# Substitutions in a minibinder against a Geodermatophilus PIN domain nuclease

The target is a PIN domain nuclease from a Geodermatophilus toxin-antitoxin system. The site is a mostly helical surface where alanines, leucines and a tryptophan lie among charged side chains and loops.

Target sequence: MIVLDASALLALINTEPGWDVVAREAASNDATISSVNYAEVLQKAARLGVPAEDVDGELDALGITVSHFGRLDARLAASFYRHRSGLSLADRVCLALARSLSSPAFTTDRIWRDWADDLAVEVRVIR

Starting minibinder, 87 residues: SIVEEFLKAFSKMDKEKLRNFAEFFFRKALKLLKEIDPEEYEKFKKMFKEFEEAVAKGDIDEEKIKEYAKEALTALIKALFKYYSRR

Predicted complex (target, then binder):
Amino acid sequence: MIVLDASALLALINTEPGWDVVAREAASNDATISSVNYAEVLQKAARLGVPAEDVDGELDALGITVSHFGRLDARLAASFYRHRSGLSLADRVCLALARSLSSPAFTTDRIWRDWADDLAVEVRVIR
Amino acid sequence: SIVEEFLKAFSKMDKEKLRNFAEFFFRKALKLLKEIDPEEYEKFKKMFKEFEEAVAKGDIDEEKIKEYAKEALTALIKALFKYYSRR
């Protein structure tokens, strides 16, 4: 299993630098994104005039699932808060999902590496 | 190389997943080529149509899908290099 944040999914579907890393991993593993990070993707798509249906078509084509964000996910994400870490709530949601699935988190944000050991999450920075 | 890494991944995919990635490569390559190389776009659009028709007929085996996927991936990578080298 691999867990994507919004930046990793956007890099994949827009073929931005690092897309090939994500695509190769999704070819060999099941891939998922938290519903919270999926909302971030849809928000950015809407700003660019891309309807949600088109984003969903991209996810369906590659078998990428959207994972439910529930109470236990929220507790874990809250426990990942660190003062001045540079990790947004949405970042911690992605990291919490990855931790709960014992699976690597994929992102473009190099700051996540600074926290990988502390949060016990494998982080893959794609570019 | 990027192509060589994907060729290794292709061997691990079932037929349905391989077809889906081939289609992904085609669609992304065509999107870029339409903008940066209209002549190559027309050639690749014809190849994608042939691929889609073969899939619809059920007249395509895994080895042939791998050939299409490799061609589409190669075109995508070449198009991406051209696209980003202009920036």

The binder's first helix lies against target W19, D20, A23 and R24. Its second stretches from target A26 and A27 past L62 to I13 and E58, and its fourth covers target T15 and W19.

All structures and binding effects here are computed, not measured, and may be mistaken. Each round is compared with the parent, the best design so far.

## Round 1: E5→A and Y84→P

The predicted takeaway for E5→A with Y84→P is that binding deteriorates. Alanine still meets target R24 but cannot complement its charge. Proline gives up the tyrosine's faint contact with target T15, E16 and P17, and may disturb the fourth helix. Either could be responsible, and neither is kept.

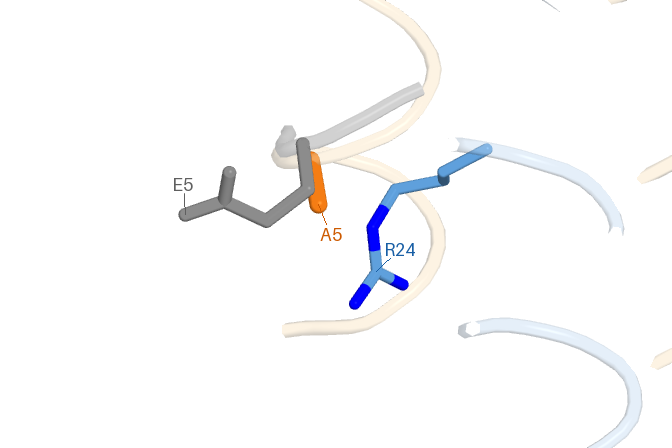
Binder E5→A beside target R24, with the old side chain gray, the new one orange and target residues blue. These views use one predicted model apiece and draw its polar contacts as dashes; only those that persist from model to model count as bonds in the text.

## Round 2: L80→K

Compared with the parent, the binder carrying L80→K shows a large loss of predicted affinity. Lysine keeps the leucine's contacts with target T15 and W19 and adds a hydrogen bond to the T15 backbone. The cost of partly burying a charge probably outweighs that bond, and leucine stays.

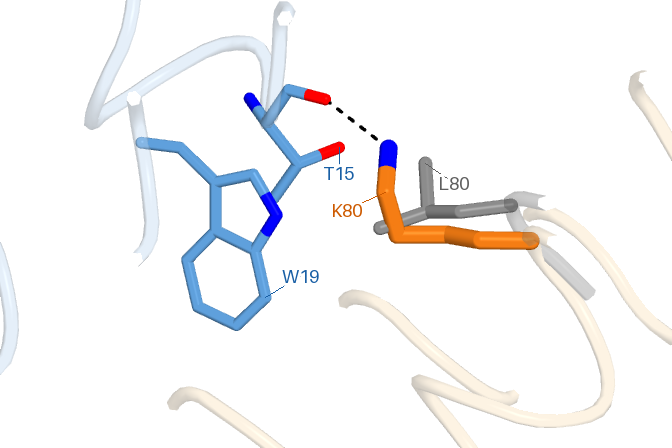
Binder L80→K with target T15 and W19.

## Round 3: E5→G and K17→W

From what the model says, E5→G with K17→W likely diminishes binding sharply. In the parent, binder E5 rests on target R24, and binder K17 hydrogen-bonds to the backbone of target A26 and A27. The variant cannot be placed reliably, so its contacts are unknown. Glycine may loosen the helix, or tryptophan may not fit. Both are dropped.

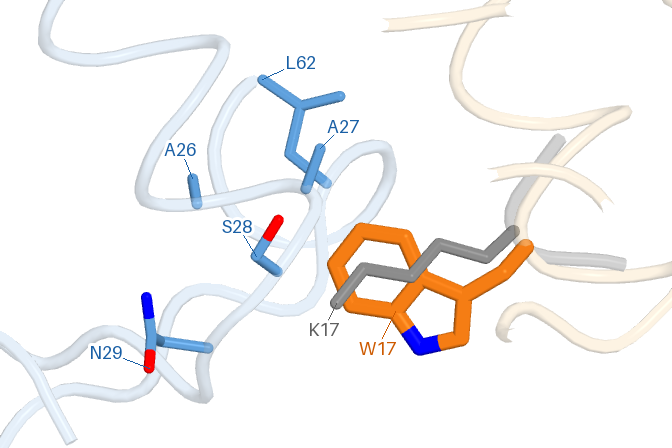
Binder K17→W, overlaid on the parent's pose, near target A26, A27, S28, N29 and L62.

## Round 4: F6→Y and N20→V

For F6→Y with N20→V, the prediction is that binding deteriorates greatly. Binder F6 lies against target W19, D20, A23 and R24. Tyrosine bonds to the D20 and R24 backbone but leaves W19, as does binder F25. Valine settles against target L62. Uncovering the tryptophan may be the cost, though the substitutions are not separated here. The parent stands.

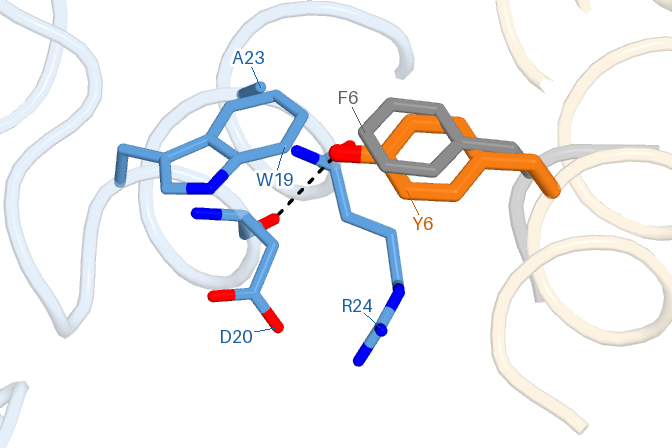
Binder F6→Y with target W19, D20, A23 and R24.

## Round 5: L76→S

Relative to the parent, L76→S brings a steep fall in computed affinity. Serine still reaches target W19 but offers far less nonpolar surface. The interface also shifts: new contacts form with target A23 and A27, while binder K17 loses its backbone hydrogen bonds. Leucine may help seat the whole binder, and it is retained.

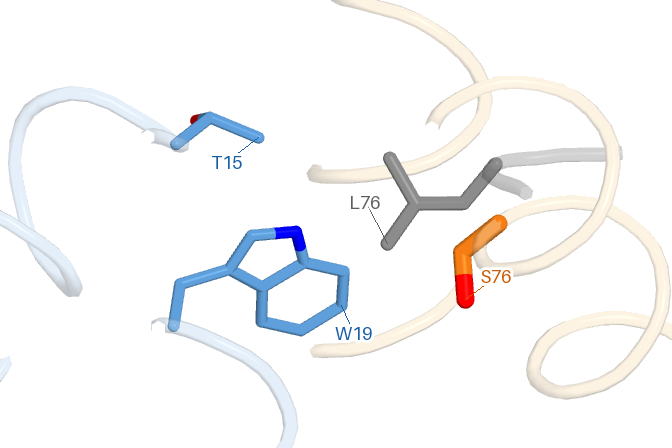
Binder L76→S with target T15 and W19.

## Round 6: A9→I

The model suggests that A9→I enhances binding. Alanine only grazes target A27 and S28, whereas isoleucine fits against target R24 and A27. The larger nonpolar side chain appears to fill spare room, enough to offset the contacts that binder F6, F21 and F24 lose with target D20, A23 and W19, respectively. This variant becomes the parent.

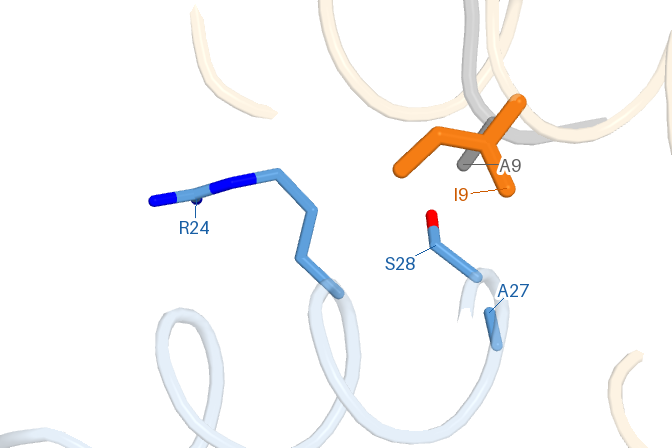
Binder A9→I with target R24, A27 and S28.

## Round 7: I2→Y and L80→W

With I2→Y and L80→W, predicted binding holds steady. Tyrosine bonds to the backbone of target D20 and reaches R24. Tryptophan keeps target T15 and W19 covered, adding P17 and a T15 backbone bond. Losses elsewhere, including the contact of binder E5 with target R24, may cancel these gains. Neither substitution is carried forward.

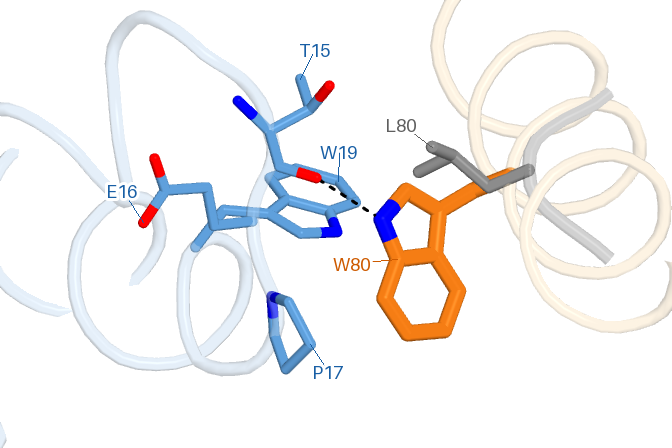
Binder L80→W with target T15, E16, P17 and W19.

## Round 8: F6→L

Against the parent, the binder carrying F6→L shows much lower modelled affinity. Phenylalanine presses on target A23 and R24, while leucine only brushes them and A27. Being nonpolar is apparently not enough here without the ring's reach and flat face. Phenylalanine stays.

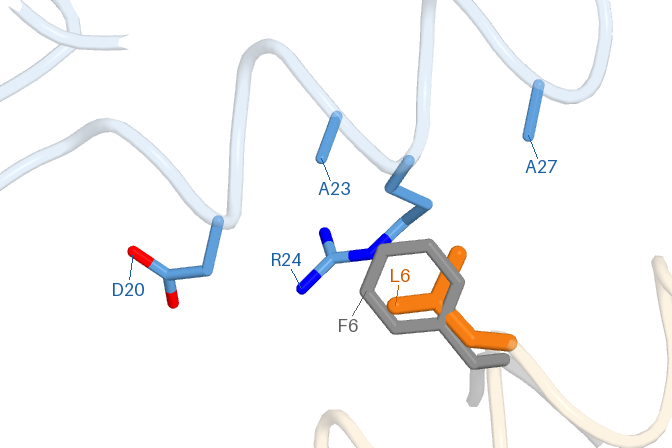
Binder F6→L with target D20, A23, R24 and A27.

## Round 9: K17→S and Y84→F

According to the model, K17→S with Y84→F likely weakens binding. The parent's lysine bonds to the backbone of target A26, A27 and N29, while the short serine makes no lasting contact. Binder position 84 remains at the fringe, skimming target T15. The lost bonds are the likelier cause, although the pairing leaves that open. Both are dropped.

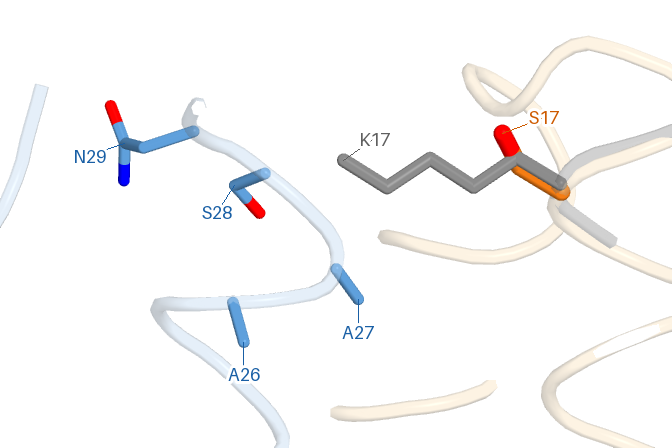
Binder K17→S with target A26, A27, S28 and N29.

## Round 10: E5→F

The computed verdict on E5→F is that binding deteriorates. In this parent, the glutamate forms a salt bridge with target R24. Phenylalanine touches the arginine without pairing with its charge, and binder I9 shifts from target R24 toward S28. Charge seems more useful here than bulk, and glutamate is kept.

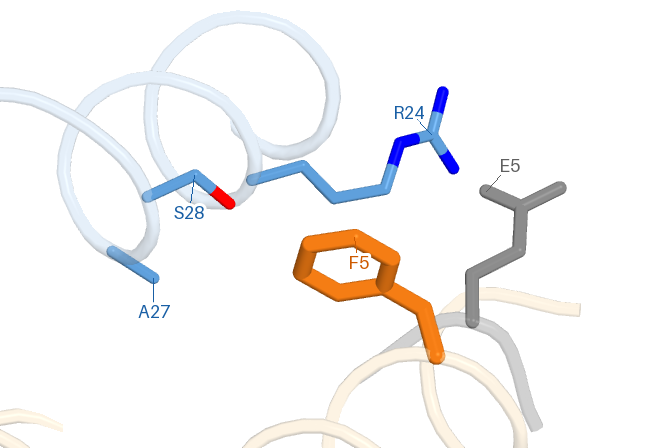
Binder E5→F with target R24, A27 and S28.

## Round 11: E35→K and Y84→R

Compared with the parent, the binder carrying E35→K and Y84→R loses predicted affinity. Arginine replaces the tyrosine's glancing contacts with a bond to the target T15 backbone and packing against P17. Binder position 35 stays off the interface. These contacts do not explain the loss, and the parent stands.

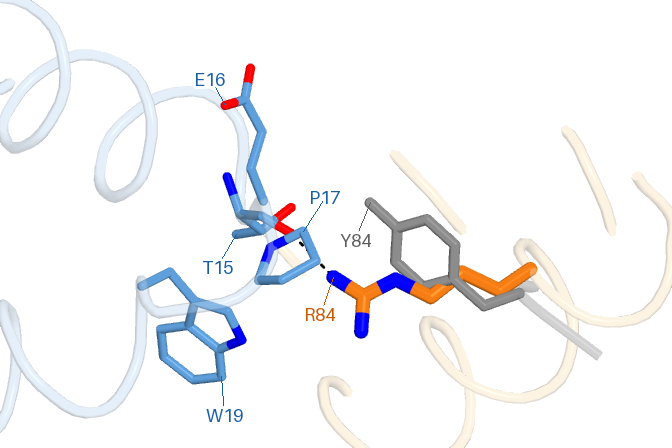
Binder Y84→R with target T15, E16, P17 and W19.

## Round 12: F6→Y and M13→S

The model indicates that F6→Y with M13→S diminishes binding severely. Tyrosine hydrogen-bonds to target D20 and leaves A23, while serine trades methionine's packing against target A27 for a backbone bond. Binder F10 moves onto the target as I2 and E5 lose their contacts, suggesting that the new polar groups displace the first helix. Neither is kept.

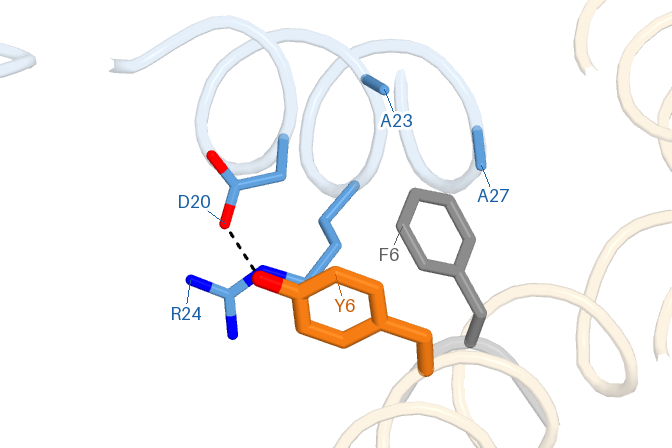
Binder F6→Y with target D20, A23, R24 and A27.

## Round 13: N20→G and F24→W

The predicted takeaway for N20→G with F24→W is that binding improves. Tryptophan keeps the phenylalanine's contacts with target L12 and L62, extends to W19 and E58, and hydrogen-bonds to E58. Its broad ring and NH group plausibly suit a nonpolar patch with an acidic rim. Glycine, like the asparagine before it, only grazes target A61.

Elsewhere, binder Y84 gains a bond to the target T15 backbone, and binder F25 leaves target W19. The contacts point toward the tryptophan, but neither substitution is tested alone. Both enter the new parent.

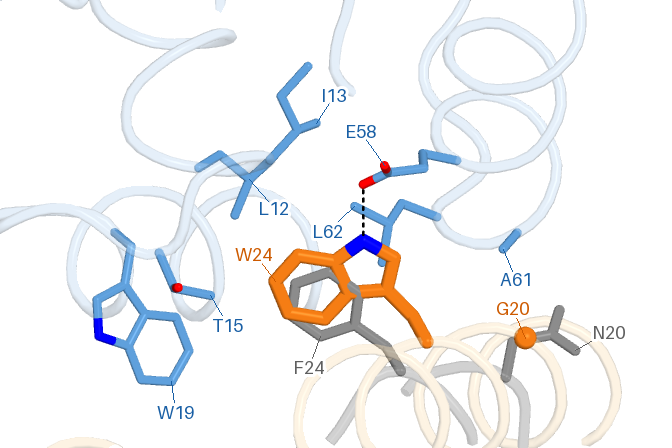
Binder F24→W and N20→G with target L12, W19, E58, A61 and L62.

## Round 14: I2→T and I65→V

Next to the parent, the binder carrying I2→T and I65→V shows essentially no change in computed affinity. Threonine loosens the contact with target D20, suggesting that it contributes little, and binder position 65 makes no sustained contact in either form. The parent is unchanged.

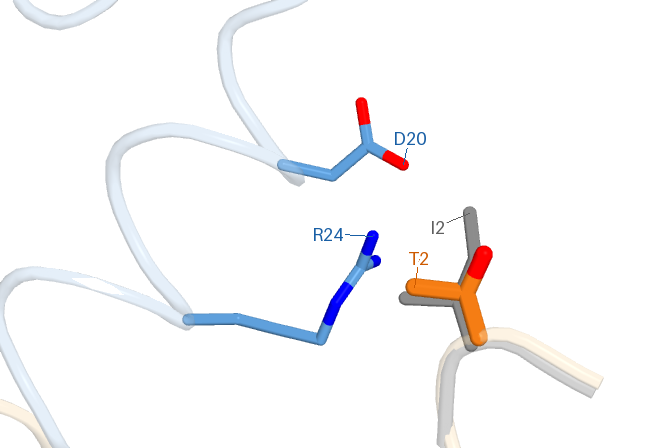
Binder I2→T with target D20 and R24.

## Round 15: F6→L and A56→D

By the model's account, F6→L with A56→D likely diminishes binding. Leucine again falls short of close contact with target A23 and R24, while binder position 56, in the third helix, is off the interface. Given round 8, losing the ring is the probable cause. Both are dropped.

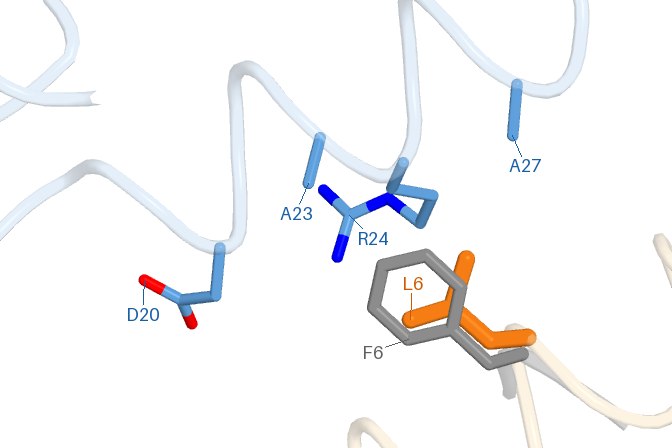
Binder F6→L beside target D20, A23, R24 and A27.

## Round 16: I36→V and I65→V

For I36→V with I65→V, binding is expected to hold steady. Each trims one carbon from a side chain that does not engage the target before or after, in the second and fourth helices respectively. Neither is adopted.

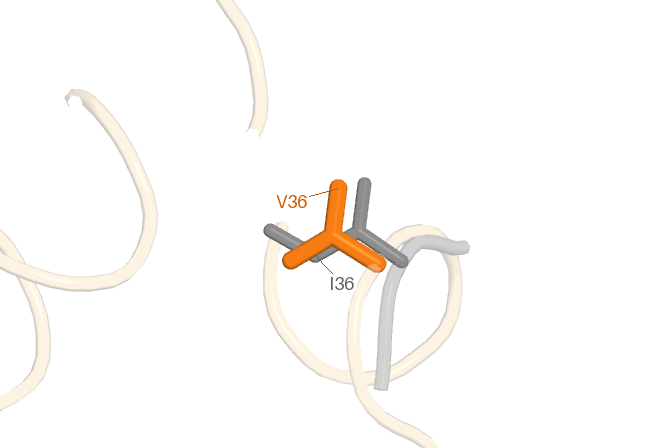
Binder I36→V, with no target residue close enough to draw.

## Round 17: I2→T and K64→E

Relative to the parent, I2→T with K64→E leaves predicted affinity about the same. Threonine again only skims target D20 and R24, and the charge reversal at binder position 64 lies outside the interface. The parent stands.

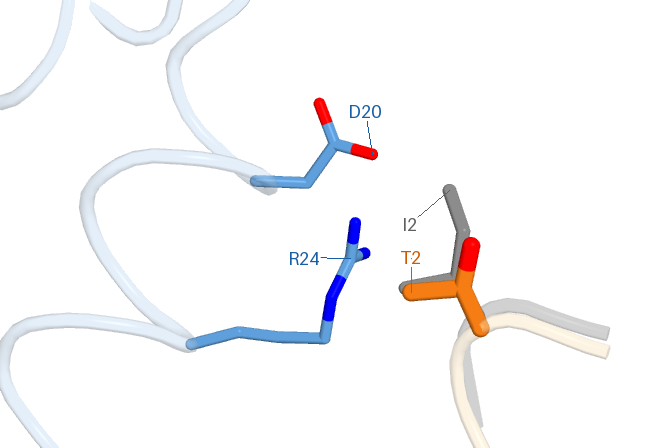
Binder I2→T beside target D20 and R24.

## Round 18: R27→K

From what the model says, R27→K likely has no effect on binding. The substitution preserves a positive charge in the second helix, and neither side chain holds a contact with the target. Arginine stays.

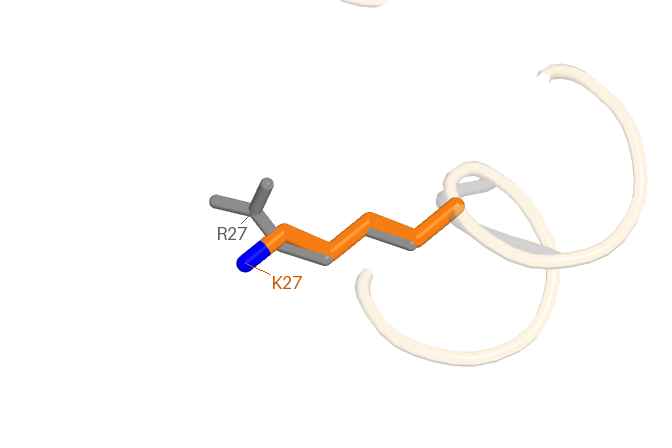
Binder R27→K, with no target residue close enough to draw.

## The design with A9→I, N20→G and F24→W

The best design is the one from round 13. It is predicted to bind better than the starting design, and its interface is modelled with confidence.

Final sequence: SIVEEFLKIFSKMDKEKLRGFAEWFFRKALKLLKEIDPEEYEKFKKMFKEFEEAVAKGDIDEEKIKEYAKEALTALIKALFKYYSRR

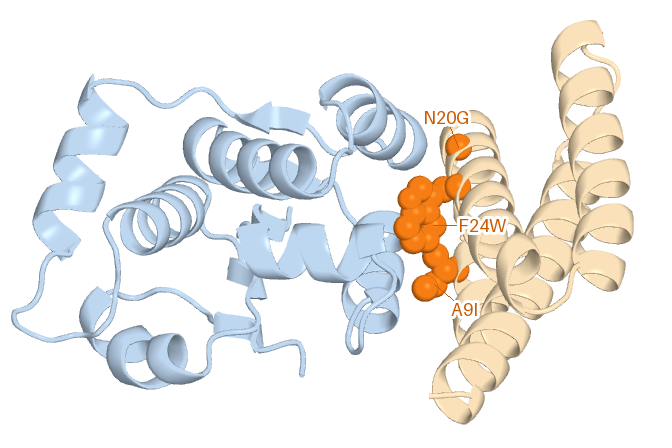
The final complex, with the target pale blue, the binder pale orange and the side chains changed from the start as orange spheres.

## What this target wants from a binder

The predictions favor close nonpolar packing bordered by a few polar anchors. Over target A23, R24 and A27, they prefer phenylalanine at binder position 6 and isoleucine over alanine at 9, with binder M13 and F21 also covering target A27. Tryptophan at binder position 24, tested only alongside glycine at 20, spans target L12, W19, E58 and L62. Binder positions 76 and 80 appear to need sizeable nonpolar side chains against target W19.

At the edges, the favored design pairs binder E5 with target R24 and uses binder K17 to reach the backbone of target A26, A27 and N29. Binder K28 forms a salt bridge with target E58, though no round tests it.

The predictions argue against leucine at binder position 6, phenylalanine at 5, serine at 76 and lysine at 80. Tyrosine at 6 and replacements at 17 or 84 also fare poorly, but are tried only in pairs. Binder position 2 seems tolerant, and conservative substitutions off the interface offer no predicted gain. A new hydrogen bond is not favored when it comes at the expense of nonpolar packing.